A leucine on an exposed helix lies at the heart of this site on an HNH nuclease domain-containing protein, with threonines nearby and a loop alongside. The binder is a helical miniprotein of 84 residues.

Target sequence: MIGRPKWGGQVAKTLTSLTLATYGRVCHLCGRPGASTADHVIPRSRGGRDALDNLRPAHLSCNQSRGDMTLDEWFASHPLPSVVDLAPSRDW

Starting binder: SLKALANSFQSQLKAKVKEFEAASPFDEDGALEATNRLFMDFLDAVEDRKDEGGKYSDEVNAAIKENGDIFMEVIAGLKRKANQ

Modelled complex:
């Protein structure tokens, strides 16, 4: 039985470094800085590829807490701060 | 061959960066997207070179690291140009 390679080793190290260089260090799961890992937008268990367009920065703790949840499931219980809260006032 | 795949990535990367740097205004997002696609094509190509145990050889891992390091430098350069 042929299984997919596990996420790890040199590929994971390289893609993590590239993710942080490309997208920055703001965690896409909580919105706070200090991300040090790459998180799959579509988890591997759900068919997500090991590709930079499917990777975003995340804290290790956030990444582990998310597990294989979809982003919809994750944000349902972990909403990001709204950018609209900072939107310009109408005529103030 | 592995050498051919690694050299192909490096040649295409160099050409793509020149293409975007010659255009005005500089399209940072487009440059990052295009170079990212080239690196992903390289990783897809080397994924087929696993040994019979499903592992990459030391040689393949070294090529991944080397081309990753090269791409890291390109990303840094593109971001510097965007800030000029």
């Amino acid at each position: 039985m042929i299984g997919r390679p596990k996420w790890g080793g040199q590929v994971a190290k390289t893609l993590t470094s590239l993710t942080l260089a490309t997208y920055g260090r703001v965690c896409h799961l909580c919105g706070r800085p200090g991300a040090s890992t790459a998180d799959h937008v579509i988890p591997r268990s759900r068919g997500g590829r090991d590709a930079l367009d499917n990777l975003r920065p995340a804290h290790l703790s956030c990444n582990q807490s998310r597990g294989d949840m979809t982003l919809d499931e994750w944000f349902a219980s972990h909403p990001l701060p709204s950018v609209v809260d900072l939107a310009p006032s109408r005529d103030w | 061959s592995l050498k051919a795949l690694a050299n192909s990535f490096q040649s295409q990367l160099k050409a793509k960066v020149k293409e975007f740097e010659a255009a005005s205004p500089f399209d940072e997002d487009g440059a990052l997207e295009a170079t990212n696609r080239l690196f992903m094509d390289f990783l897809d190509a080397v994924e087929d070179r696993k040994d019979e145990g499903g592992k990459y050889s030391d040689e393949v891992n070294a090529a991944i690291k080397e081309n990753g390091d090269i791409f890291m430098e390109v990303i840094a350069g593109l971001k510097r140009k965007a800030n000029q």

The binder's second and third helices meet around that leucine, target Leu18. Each step alters the best design so far, called the parent. All structures and shifts in binding are computed, and none has been checked by experiment.

In which direction does Phe39Leu shift affinity for the target? Downward; predicted affinity drops. Phe39, on the binder's second helix, rests against target Thr14 and Leu18, whereas the variant has no reliable placement. Leucine is also hydrophobic, but probably fills this space less well than the ring. Phe39 stays.

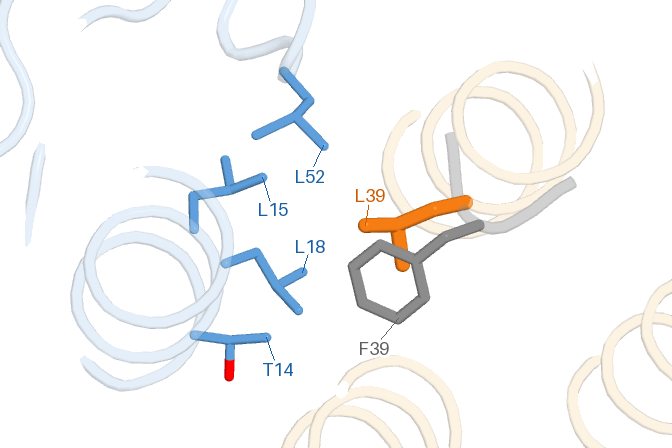
Phe39Leu, with the old side chain gray, the new one orange, and target Thr14, Leu15, Leu18 and Leu52 blue. Each close-up shows one of several predicted models, with close polar atoms joined by dashes; the text counts only contacts that most of the models share.

Could Asp44Thr with Asn61His cost the binder some of its grip? Yes, the modelled grip loosens greatly. In the parent, Asp44 on the second helix forms a salt bridge with target Arg49, and Asn61 on the third meets target Gln10. The new contacts are uncertain. Losing the charge pair may hurt, but either substitution could be responsible, and neither is kept.

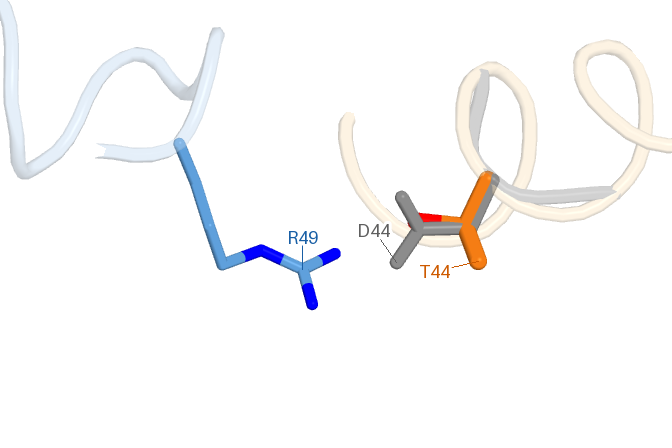
Asp44Thr, overlaid on the parent's pose, beside target Arg49.

Should the Asn36Phe variant bind worse than the parent? Yes, it is predicted to bind far worse. Asn36, on the binder's second helix, lies against target Leu52, and the variant finds no dependable pose. A bulky ring with no polar group may be a poor match here.

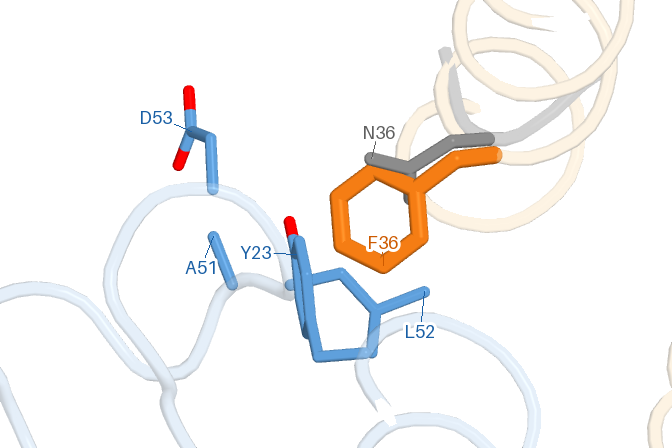
Asn36Phe, overlaid on the parent's pose, near target Tyr23, Ala51 and Leu52.

Which way does Glu21Asn move affinity? Steeply downward, by prediction. Glu21 sits on the binder's first helix and has no lasting contact with the target, and the variant's placement is unresolved. The contacts do not explain this loss.

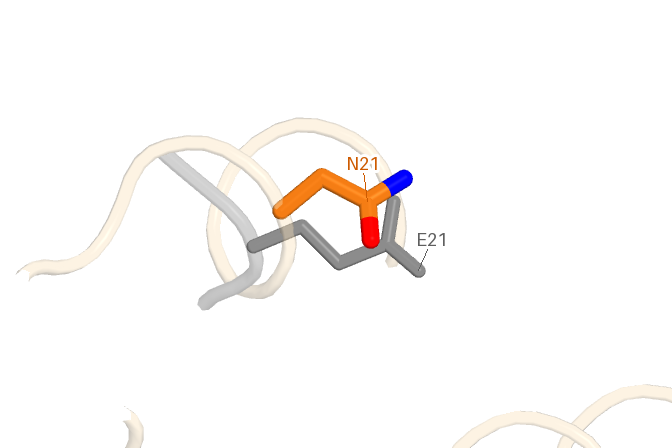
Glu21Asn, overlaid on the parent's pose, with no target residue close enough to draw.

Might Glu33Ala with Met72Leu weaken the binder's hold? No, the computed hold tightens greatly, and this variant becomes the parent. Position 33, on the second helix, makes no steady target contact before or after. On the third helix, Met72 touches target Ser17, Leu18 and Ala21, while Leu72 keeps to Ser17 and Leu18. The less flexible leucine may fit more neatly, and alanine may steady its helix, but their effects cannot be separated.

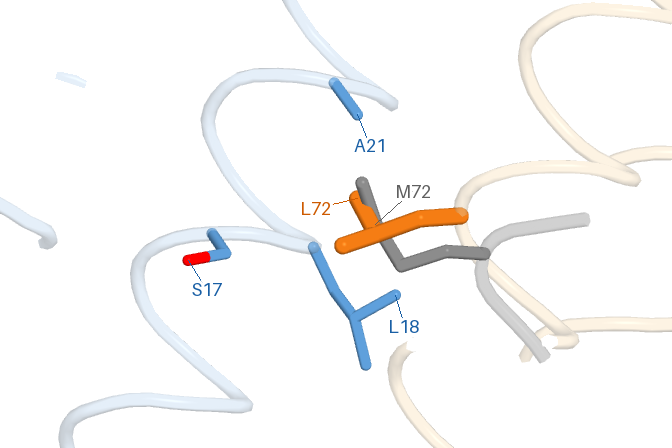
Met72Leu against target Ser17, Leu18 and Ala21.

Would Ile64Thr make a poorer binder than the parent? Yes, a much poorer one is expected. Ile64, on the binder's third helix, nestles against target Gln10, Val11 and Thr14; the variant cannot be placed with confidence. Threonine keeps the branched shape but is smaller and polar, so it probably gives up useful hydrophobic contact.

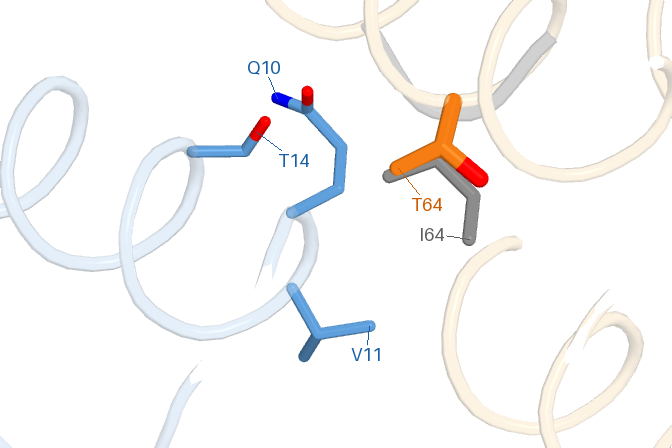
Ile64Thr, overlaid on the parent's pose, near target Gln10, Val11 and Thr14.

Where does affinity go with Met40Lys and Gly68Tyr together? Down, with a large predicted drop. The binder's Met40, on the second helix, covers target Ala51 and Leu52, while its Gly68, on the third, just grazes target Thr14 and Leu18. No clear pose emerges for the variant. A charge on a nonpolar patch, crowding by tyrosine, or both could be the cause.

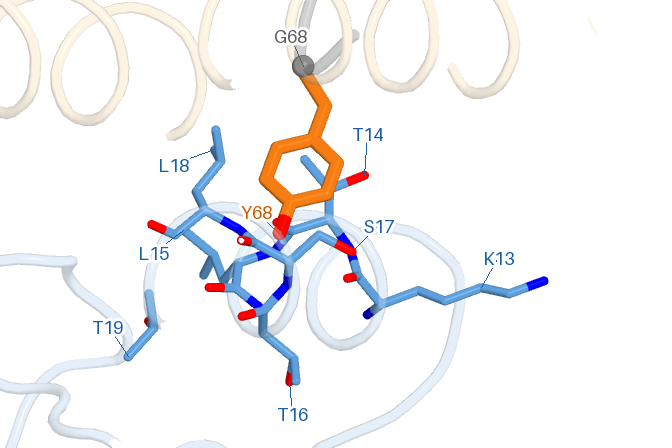
Gly68Tyr, overlaid on the parent's pose, along the target helix from Lys13 to Thr19.

Could Asn36His loosen the binder's grip? No, the modelled grip tightens, and His36 is carried forward. Histidine retains the contact with target Leu52 and also leans on target Thr22, forming a hydrogen bond to it. A ring with polar nitrogens plausibly suits this mixed surface. Elsewhere, binder Phe39 gains target Leu15, while binder Met40 and Ile64 lose target Leu52 and Thr14, respectively.

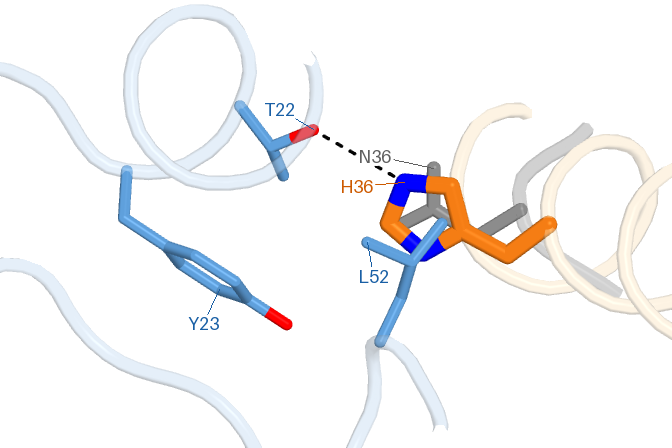
Asn36His beside target Thr22, Tyr23 and Leu52.

Is the Asp44Val variant likely to bind worse than the parent? Yes, far worse in the prediction. In this parent Asp44 only brushes target Arg49, and the valine's contacts are uncertain, so direct contact hardly explains so large a loss. Attraction between opposite charges may matter even without a close salt bridge.

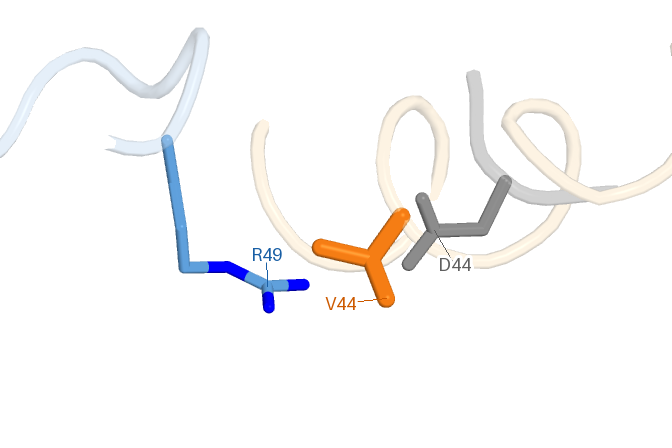
Asp44Val beside target Arg49.

In which direction does His36Leu push affinity? Sharply downward, as computed. Binder His36 touches target Thr22 and Leu52, and leucine's side chain cannot replace its hydrogen bond to Thr22. The variant has no trustworthy pose. Taken with the phenylalanine result, this suggests that the position needs a polar group.

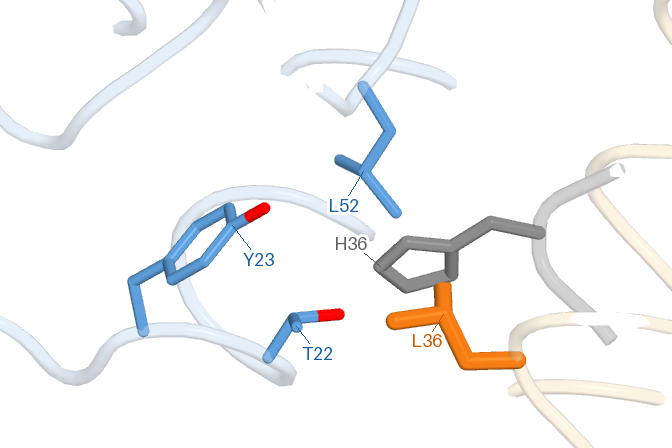
His36Leu near target Thr22, Tyr23 and Leu52.

Does Phe39Tyr cost the binder any grip? Yes, the predicted grip slackens greatly. Binder Phe39 sits among target Thr14, Leu15 and Leu18, and the variant's arrangement is unclear. Tyrosine adds only a hydroxyl, which may find neither room nor a partner in this largely nonpolar spot.

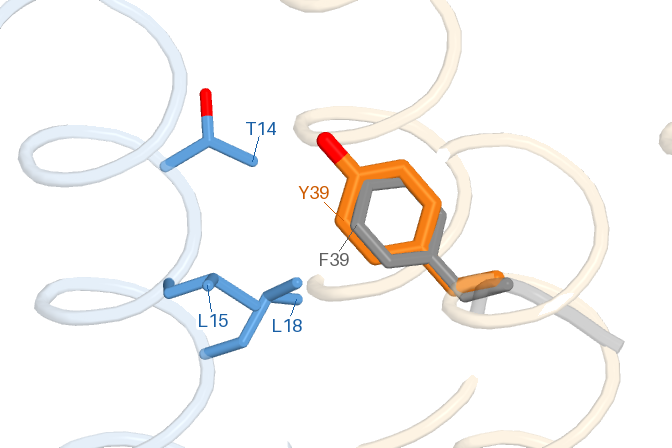
Phe39Tyr, overlaid on the parent's pose, among target Thr14, Leu15 and Leu18.

Should a variant carrying Met40Leu and Lys50Tyr fall behind the parent? Yes, it is expected to bind much more weakly. The parent's Met40 contacts target Ala51, and its loop residue Lys50 skims target Pro5. Neither replacement can be located reliably against the target. Branched leucine may fit less well than pliable methionine, though the tyrosine could equally be at fault.

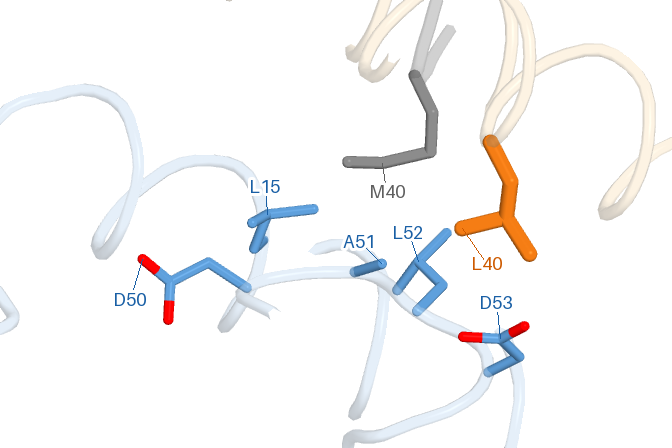
Met40Leu near target Leu15, Ala51 and Leu52.

How does affinity respond to Met40Trp with Ile64Asn? It falls a long way in the prediction. Binder Met40 lies on target Ala51, and binder Ile64 on target Gln10 and Val11; the variant settles into no convincing pose. Tryptophan may be too large and asparagine too polar, but this step cannot apportion the loss.

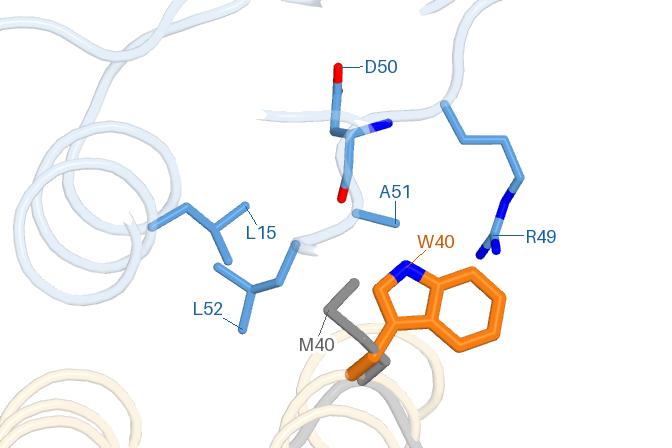
Met40Trp, overlaid on the parent's pose, near target Leu15, Arg49, Ala51 and Leu52.

Could Lys50Ile with Lys65Thr relax the binder's hold? Yes, the modelled hold weakens greatly. Binder Lys50 scarcely reaches target Pro5, while Lys65, on the binder's third helix, runs against target Gln10. What the replacements touch is unresolved. Both remove a long, positively charged side chain, and these modest contacts leave the size of the loss unexplained.

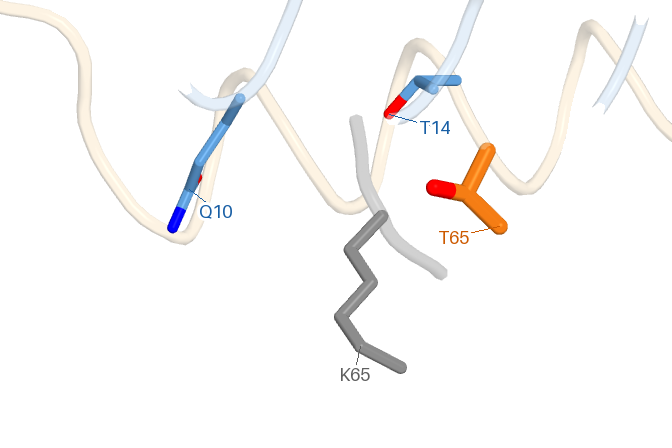
Lys65Thr near target Gln10 and Thr14.

Would the Phe71Leu variant bind worse than the parent? No, it is predicted to bind better, and it becomes the new parent. Both side chains reach target Leu18 from the binder's third helix, and binder Met40 now regains target Leu52. The smaller leucine may let the neighbouring surfaces settle together more comfortably.

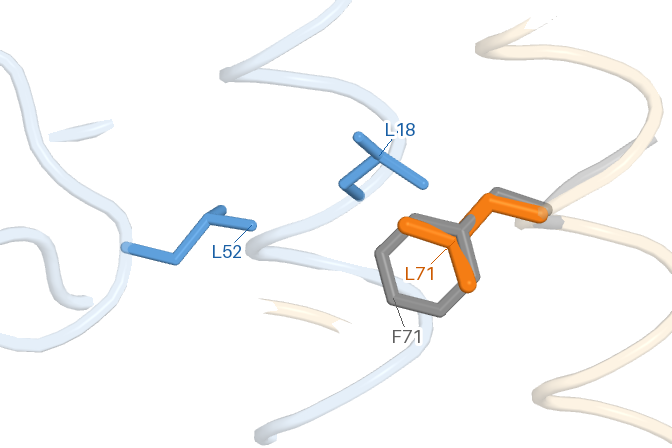
Phe71Leu beside target Leu18 and Leu52.

Which way does Gly68Phe shift affinity? Downward, by a wide computed margin. Binder Gly68 lies just within reach of target Thr14 and Leu18, and with phenylalanine there the complex is poorly defined. As with tyrosine earlier, a large ring probably has no room between the helices.

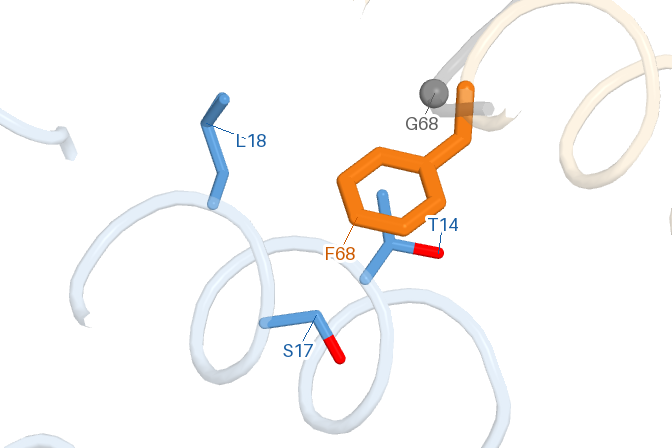
Gly68Phe facing target Thr14, Ser17 and Leu18.

Might Met40Gln with Ile75Ser cost the binder some grip? Yes, much of the predicted grip is lost. Binder Gln40 keeps methionine's contact with target Ala51 but not with Leu52. On the binder's third helix, Ile75 rests on target Ala21, whereas Ser75 has no stable partner. Both substitutions trade hydrophobic contact for polarity, so either may contribute.

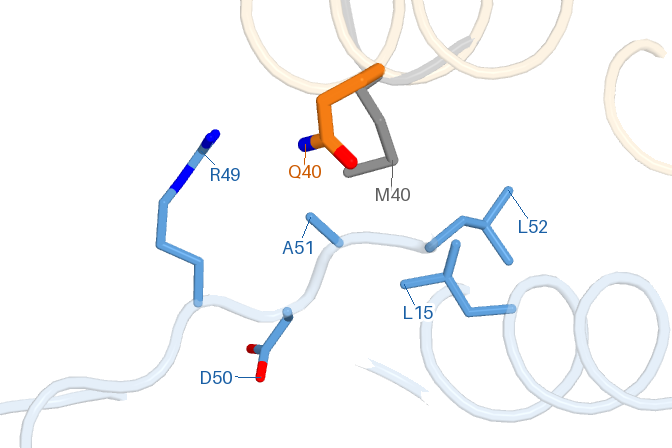
Met40Gln near target Leu15, Arg49, Ala51 and Leu52.

The best design carries Glu33Ala, Asn36His, Phe71Leu and Met72Leu. It is predicted to bind far better than the start, with a confidently modelled interface.

Final binder: SLKALANSFQSQLKAKVKEFEAASPFDEDGALAATHRLFMDFLDAVEDRKDEGGKYSDEVNAAIKENGDILLEVIAGLKRKANQ

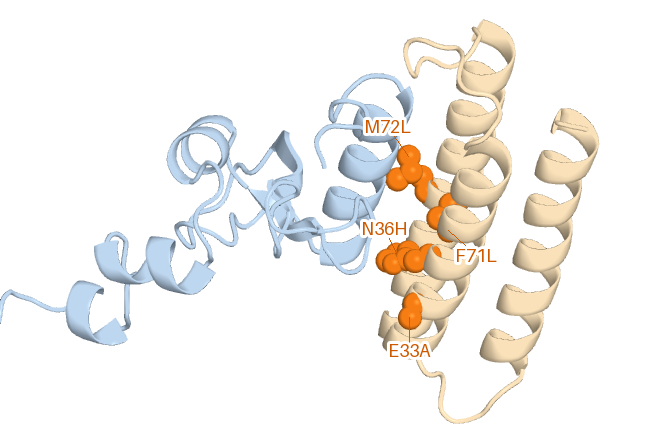
The whole final complex, with the target pale blue, the binder pale orange, and side chains that differ from the start as orange spheres.

For this target, the predictions favor a closely fitted hydrophobic cluster around its Leu18, made of binder Phe39, Leu71 and Leu72, the last tested only alongside Ala33. At binder position 36 they favor histidine, which can both touch target Leu52 and hydrogen-bond to target Thr22. They also favor keeping the binder's hydrophobic Ile64 near target Gln10 and, on the evidence of paired substitutions only, its Met40 and Ile75. Binder Leu43, Tyr56, Asn61, Lys65 and Lys79 complete the interface, with Lys79 hydrogen-bonding to the backbone of target Thr22.

In the binder, the predictions argue against aromatic rings at position 68, leucine or tyrosine at 39, leucine or phenylalanine at 36, and small polar residues at 64. They also favor retaining the acidic Asp44 and Glu21, even though neither makes a firm contact in the final interface.